User: The target is the DUF1659 domain-containing protein from Phascolarctobacterium.

Target sequence: MAAAKTVLSQTMSINVEDGFDGEGTAQTKAHTYSGIKKDAGADELVKAGTALGSLMENEVVNIVVTEKAEVAEGE

Starting antibody Fv, with heavy (HC) and light (LC) chains each numbered sequentially: VH: QVQLVQSGAEVKKPGASVKVSCKASGYTSNILSINWVRQAPGQGLEWIGWIDLYVDIAKYNEKFKGRVTMTRDTSISTAYMELSRLRSDDTAVYYCATRLYIGGRLHFYWGQGTLVTVSS VL: DIQMTQSPSSLSASVGDRVTITCKASQNTNRYVAWFQQKPGKAPKALIYSVSILHSGVPSRFSGSGSGTDFTLTISSLQPEDFATYYCQQHKNKRWTFGQGTKLEIK

A model of the two together, with the target as the first chain:
Amino acid sequence: MAAAKTVLSQTMSINVEDGFDGEGTAQTKAHTYSGIKKDAGADELVKAGTALGSLMENEVVNIVVTEKAEVAEGE
Amino acid sequence: QVQLVQSGAEVKKPGASVKVSCKASGYTSNILSINWVRQAPGQGLEWIGWIDLYVDIAKYNEKFKGRVTMTRDTSISTAYMELSRLRSDDTAVYYCATRLYIGGRLHFYWGQGTLVTVSS
Amino acid sequence: DIQMTQSPSSLSASVGDRVTITCKASQNTNRYVAWFQQKPGKAPKALIYSVSILHSGVPSRFSGSGSGTDFTLTISSLQPEDFATYYCQQHKNKRWTFGQGTKLEIK
């Protein structure tokens, strides 16, 4: 019997520039959006994140999605 | 490894329009937007504007607003800049450029440039 | 828009010389300042970002500094490959402005 993964929630963080550390690595400030559609694919997430990021004053460093899922035996 | 490749040189008459393309390759998933910059012969760099690669949102330098239109086709990872009502002082090399983060560090990538010559 | 006023417009120097190029912003840039090198017929190449952070692969003879609205690019010991045009650039609020450029020529 194969294990199954069930997505419970997705959260999207748009990380924008907030300075640099002494080694030149970007520091970020997150703009976080919860309640993202559980089955949203990467293309949809990039489009949404980019659209929101385009309205922000600071440049987007990356868009990070956190997925919370339950793993259980079954189908 | 990110590479921006632009369309070839153009010769135009005053009053015409030109459309320059910029195709991205390599780690294109990290490229969120494209900036356009021009350089007249013997002159400095002048920012024209930028466009988001995934949605139809752009910002323009006010100098060019009303004459410039930026578009994109995400299916081929290509941005476009169209400049209308050309005049002789629009003769320049037109660059596309992007800034993106790799490992948290900022990188700039530039296309090779496209010479647009406007002559009567 | 933030104006970047770069000086000098041209500079003659010899291999081994130390040179400085300055840039003044018309208002606060939040340290979103970069420096570019451009050789004839080529696209600009980034040297420095965030005022003072060297891009990977850029020789350590290049350095940047600045406080307030005043920014400086320094080349500590010129090499033959450093003769080029240099531009400062600000990119606050996703809008770019370049200095007028400094042409660095061999004496």

Reply: All structures and binding effects here are computed predictions, not experimental measurements.

User: The first variant combines HC D52H, LC I53L and LC K94V. HC D52 grazes target S54, LC I53 rests on target F20 and G24, and LC K94 hydrogen-bonds to the target backbone at G53 and M56 while touching E59. Do these changes strengthen binding?

Reply: No, predicted binding gets far weaker, and the starting design remains the baseline. No reliable bound structure emerges. Valine cannot make the lysine's side-chain hydrogen bonds, which may matter, but the three changes cannot be separated.

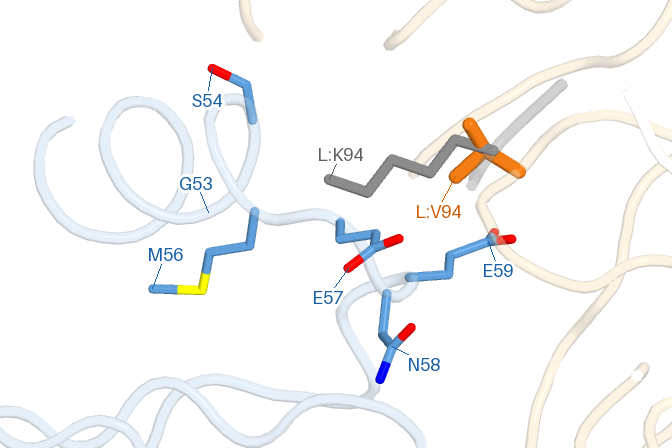
LC K94V is shown near target G53, M56 and E59, with the old side chain gray, the new one orange and target residues blue. In every panel, a dashed line is a polar contact in that particular model; the discussion ignores those that don't recur across predictions.

User: HC G104, in CDR-H3, makes a backbone-to-backbone hydrogen bond with target A26. Does HC G104Y bring stronger binding than the baseline?

Reply: Yes, stronger binding is predicted, and this becomes the baseline. The tyrosine keeps the backbone bond, lies against target T25, T28, V61 and N62, and hydrogen-bonds to N62. Its ring probably helps by covering strand surface that glycine leaves bare.

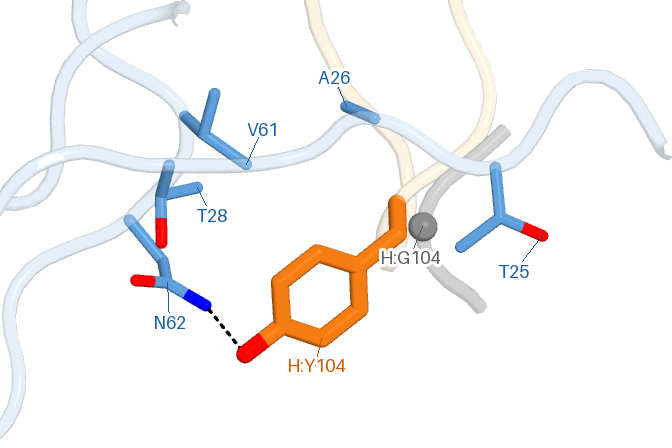
HC G104Y is shown with target T25, A26, T28, V61 and N62.

User: LC S50, in CDR-L2, sits against target F20. Does LC S50Y make a better or a worse binder?

Reply: Neither; predicted binding stays comparable, and the baseline stands. Tyrosine reaches target G19 as well as F20, but that extra contact apparently adds little.

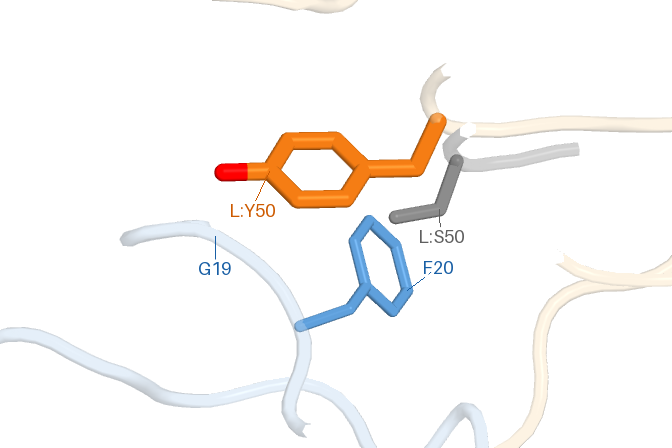
LC S50Y is shown with target G19 and F20.

User: HC S33, in CDR-H1, has no consistent target contact. Estimate whether HC S33K improves, impairs or maintains binding.

Reply: It is predicted to improve binding and joins the baseline. The lysine forms a salt bridge with target E59, plausibly suiting this acidic loop. Neighboring contacts also shift and may contribute: HC I31 gains target V60, N62 and I63, while HC L32 leaves target T50 and V60.

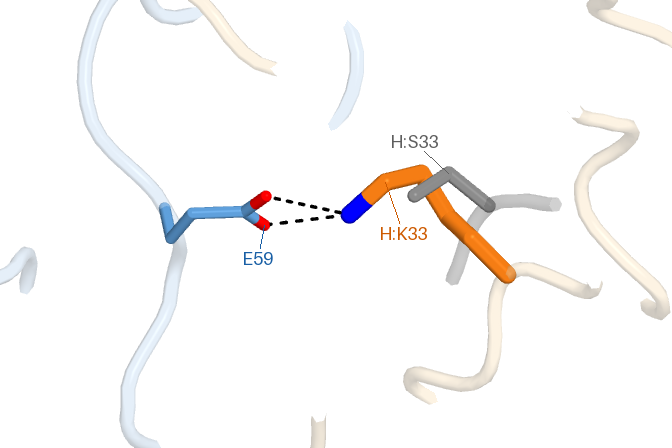
HC S33K is shown with target E59.

User: Framework residue LC Y49 touches target F20 and hydrogen-bonds to the backbone of target G24. Does LC Y49S strengthen binding?

Reply: No, modelled binding stays about the same, so the baseline holds. Serine makes no lasting contact, suggesting that the tyrosine is dispensable. HC K33 also loses its salt bridge, while HC R99 gains contact with target E59, perhaps compensating.

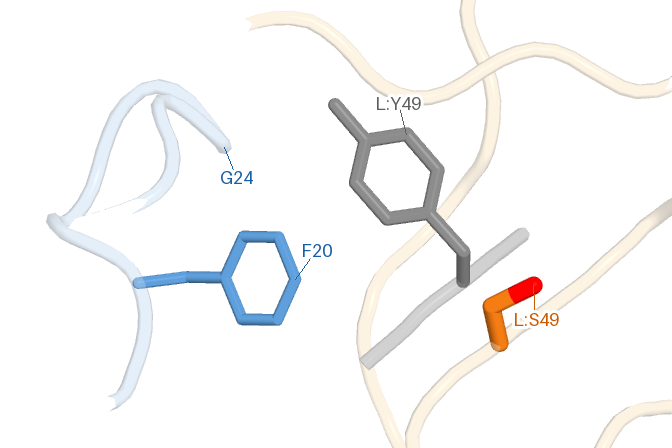
LC Y49S is shown with target F20 and G24.

User: Consider HC Y101K, HC R105H and LC N93V together. HC Y101 hydrogen-bonds to target E17 and touches F20, A26 and V61. HC R105 hydrogen-bonds to the target backbone at E23 and G24, and LC N93 grazes target E57. Is binding stronger than the baseline's?

Reply: No, predicted binding weakens sharply, and the changes are dropped. There is no dependable bound structure to inspect. Losing the well-connected HC Y101 ring is a plausible cause, though no variant isolates it.

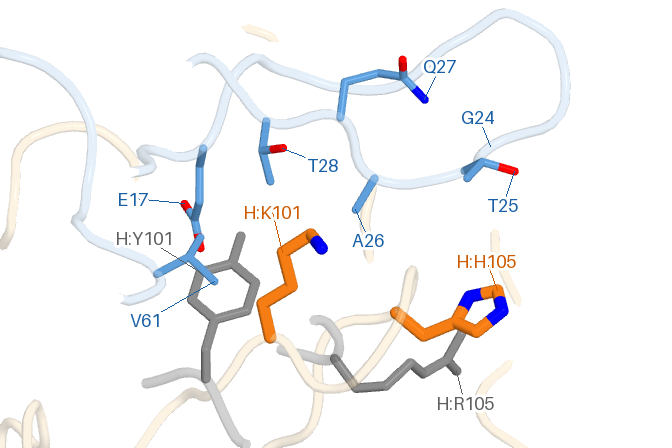
HC Y101K and HC R105H are shown with target E17, G24 through T28, and V61.

User: LC Y32, in CDR-L1, leans on target E17. Is the binder better or worse with LC Y32L?

Reply: Neither; it is predicted to be comparable, and the baseline stays. Leucine only brushes target E17, so close packing here seems to contribute little.

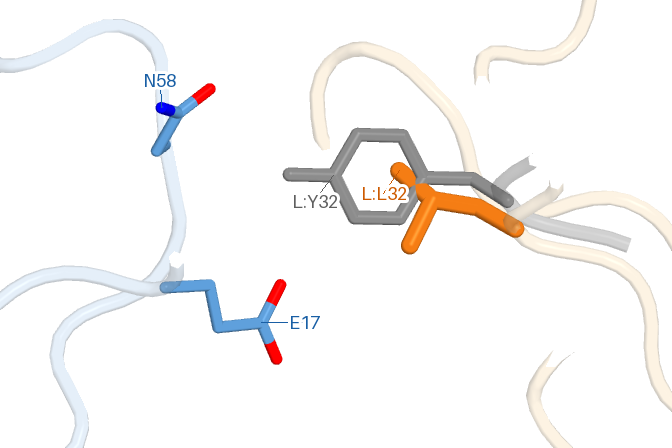
LC Y32L is shown with target E17 and N58.

User: Estimate the effect of LC S50T, at the serine that touches target F20.

Reply: It is expected to maintain binding, leaving the baseline unchanged. Threonine also touches target F20. With serine, threonine and tyrosine faring alike, this position appears tolerant of size.

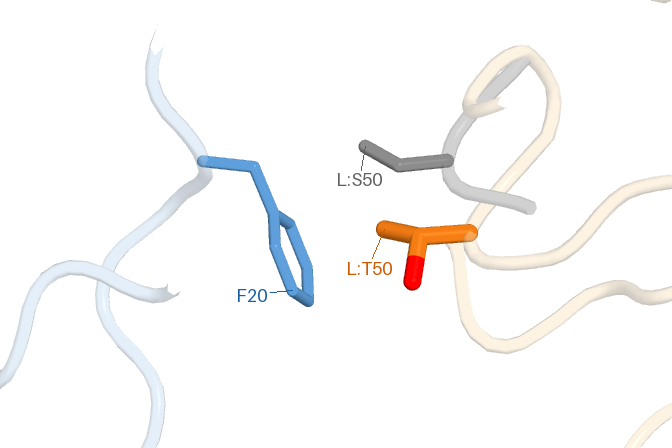
LC S50T is shown with target F20.

User: HC R105, in CDR-H3, lies against target G24 and hydrogen-bonds to the target backbone at E23 and G24. Does HC R105P strengthen binding?

Reply: No, computed binding gets much weaker, and the baseline keeps arginine. Proline scarcely reaches target G24, and HC I31 loses target N62 and I63. The cause could be the missing hydrogen bonds or proline's restricted backbone right beside HC Y104.

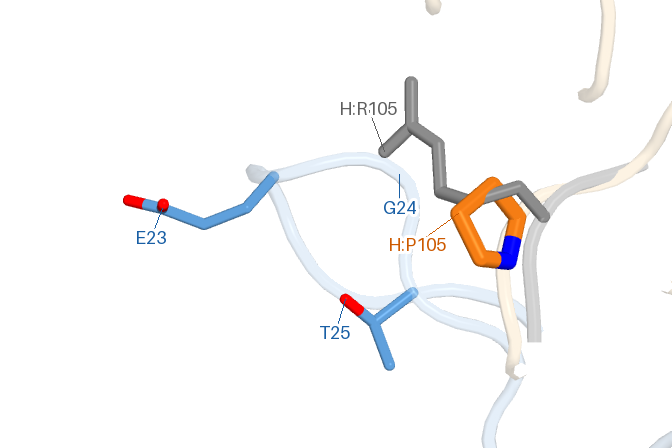
HC R105P is shown with target E23, G24 and T25.

User: HC D52, in CDR-H2, now grazes target T50. In CDR-H3, HC G103 brushes target V61 and HC L106 rests on target F20. Do HC D52Y, G103N and L106W together bring stronger binding?

Reply: No, binding is predicted to weaken, so the baseline stands. HC Y52 meets target T50, HC N103 has no stable contact, and HC W106 spreads over target E17, F20, E59 and V61. Meanwhile, HC Y101 loses its hydrogen bond to target E17. Added bulk may disturb the fit of CDR-H3, but no single change can be blamed.

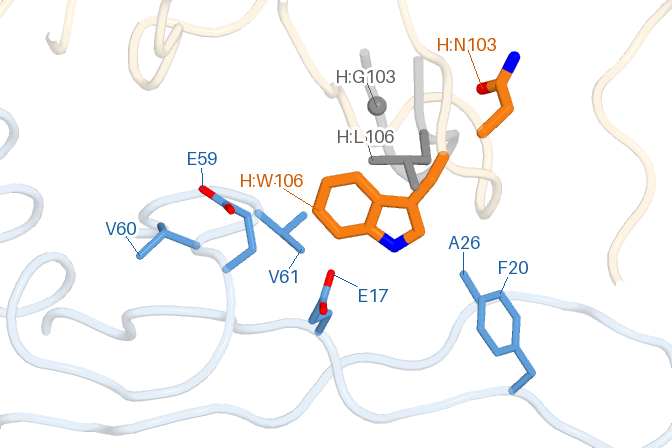
HC L106W and HC G103N are shown with target E17, F20, A26 and E59 through V61.

User: HC R99, in CDR-H3, forms a salt bridge with target E17. Does HC R99E give a better or a worse binder?

Reply: A worse binder is predicted, and the change is not kept. The glutamate touches target E59 and puts negative charge close to both E17 and E59. Replacing attraction with repulsion probably explains the loss.

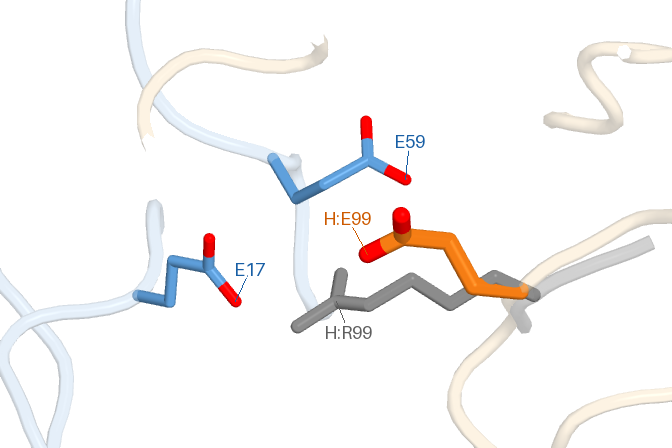
HC R99E is shown with target E17 and E59.

User: HC R105S replaces the arginine that hydrogen-bonds to the target backbone at E23 and G24. Does it improve, impair or maintain binding?

Reply: It is predicted to maintain binding, and the baseline holds. Serine has no persistent target contact, so the arginine's bonds appear dispensable. That points to backbone distortion as the likelier problem with proline.

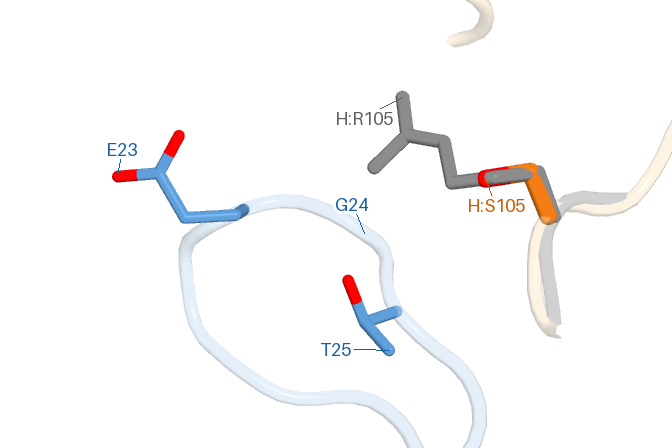
HC R105S is shown with target E23, G24 and T25.

User: LC Y49P removes the tyrosine contacting target F20 and the G24 backbone. Does it strengthen binding?

Reply: No, predicted binding stays about the same, as does the baseline. Like serine, proline makes no steady contact here. LC Y32 picks up target F20 and a hydrogen bond to the target G19 backbone, which may offset the loss.

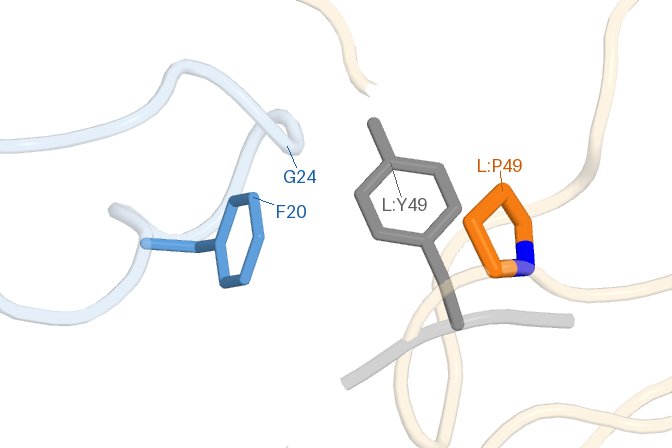
LC Y49P is shown with target F20 and G24.

User: HC N30, in CDR-H1, touches target V46. In CDR-H2, HC D52 grazes target T50, and HC Y54 has no consistent contact. Do HC N30L, D52Y and Y54F bring stronger binding than the baseline?

Reply: Yes, stronger binding is predicted, and all three enter the baseline. HC L30 sits against target V46, HC Y52 against target T50, and HC F54 just reaches target K47. More hydrophobic side chains plausibly suit this face of the target helix. The credit belongs to the group, especially as HC D52Y also occurs in a variant predicted to be weaker.

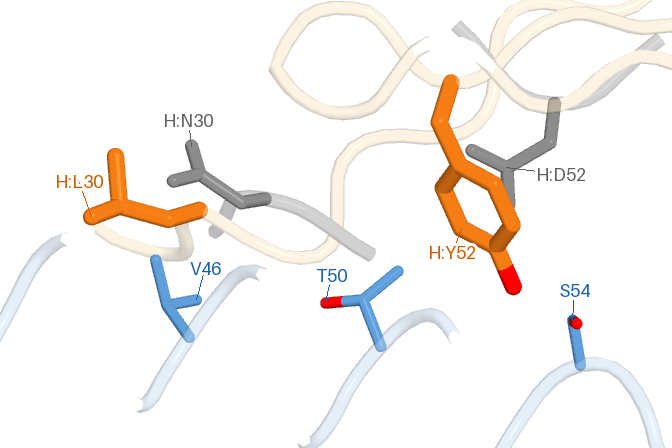
HC N30L and HC D52Y are shown with target V46, T50 and S54.

User: LC N30, in CDR-L1, now hydrogen-bonds to target N58. Does LC N30K make the binder better or worse?

Reply: Neither; modelled binding is comparable, so the baseline stays. Lysine forms a salt bridge with target E57, and LC Y32 takes over hydrogen bonding to target N58. The new charge pair may only repay the cost of shedding water.

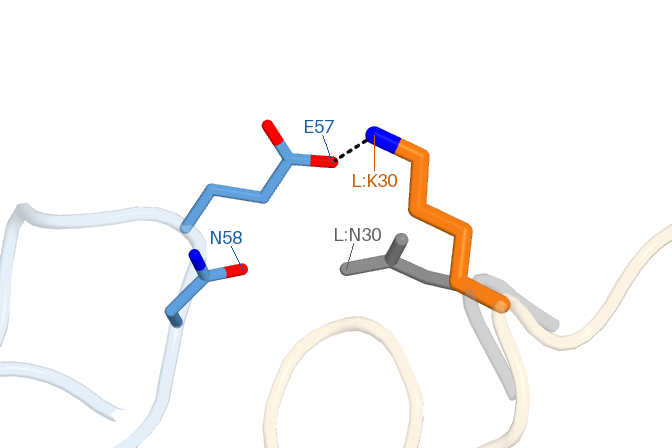
LC N30K is shown with target E57 and N58.

User: HC I31, in CDR-H1, lies against target N62 and I63. Estimate the effect of HC I31L.

Reply: It is expected to maintain binding and is not carried forward. Leucine touches the same residues, suggesting that either hydrophobic shape fits.

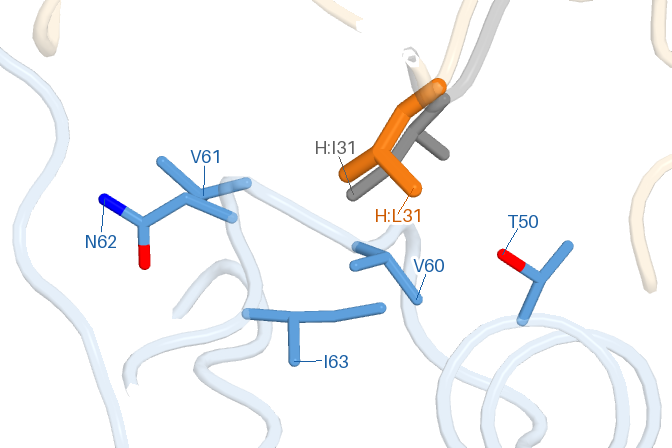
HC I31L is shown with target T50 and V60 through I63.

User: Which design is best overall?

Reply: The one carrying HC N30L, S33K, D52Y, Y54F and G104Y, with the LC unchanged. It is predicted to bind far better than the start, and its interface is modelled with confidence.

Final sequence: VH: QVQLVQSGAEVKKPGASVKVSCKASGYTSLILKINWVRQAPGQGLEWIGWIYLFVDIAKYNEKFKGRVTMTRDTSISTAYMELSRLRSDDTAVYYCATRLYIGYRLHFYWGQGTLVTVSS VL: DIQMTQSPSSLSASVGDRVTITCKASQNTNRYVAWFQQKPGKAPKALIYSVSILHSGVPSRFSGSGSGTDFTLTISSLQPEDFATYYCQQHKNKRWTFGQGTKLEIK

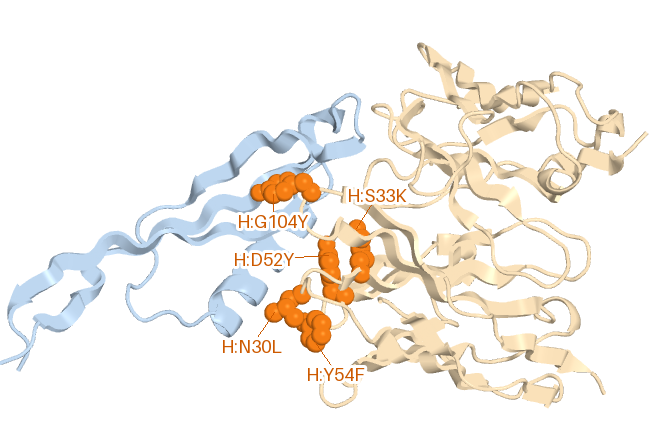
The final complex is shown with the target pale blue, the binder pale orange and the side chains that differ from the start as orange spheres.

User: What does this target want from a binder?

Reply: The predictions favor aromatic CDR-H3 side chains that can also hydrogen-bond. HC Y104 covers the target strands around T28, V61 and N62, while HC Y101 spans target E17, A26 and V61. They also favor positive charge at HC R99 and HC K33, facing target E17 and E59, although the K33 salt bridge disappears in several variants without a predicted penalty. Along the target helix at V46, K47 and T50, they favor the largely hydrophobic set of HC L30, Y52 and F54.

The predictions argue against negative charge at HC 99, proline at HC 105 and, less certainly, added bulk at HC 103 and 106 together. HC Y101 and LC K94 look worth preserving, though the evidence comes only from combined changes. LC 30, 32, 49 and 50 and HC 31 tolerate the replacements tried without predicted gain, even when a new contact forms.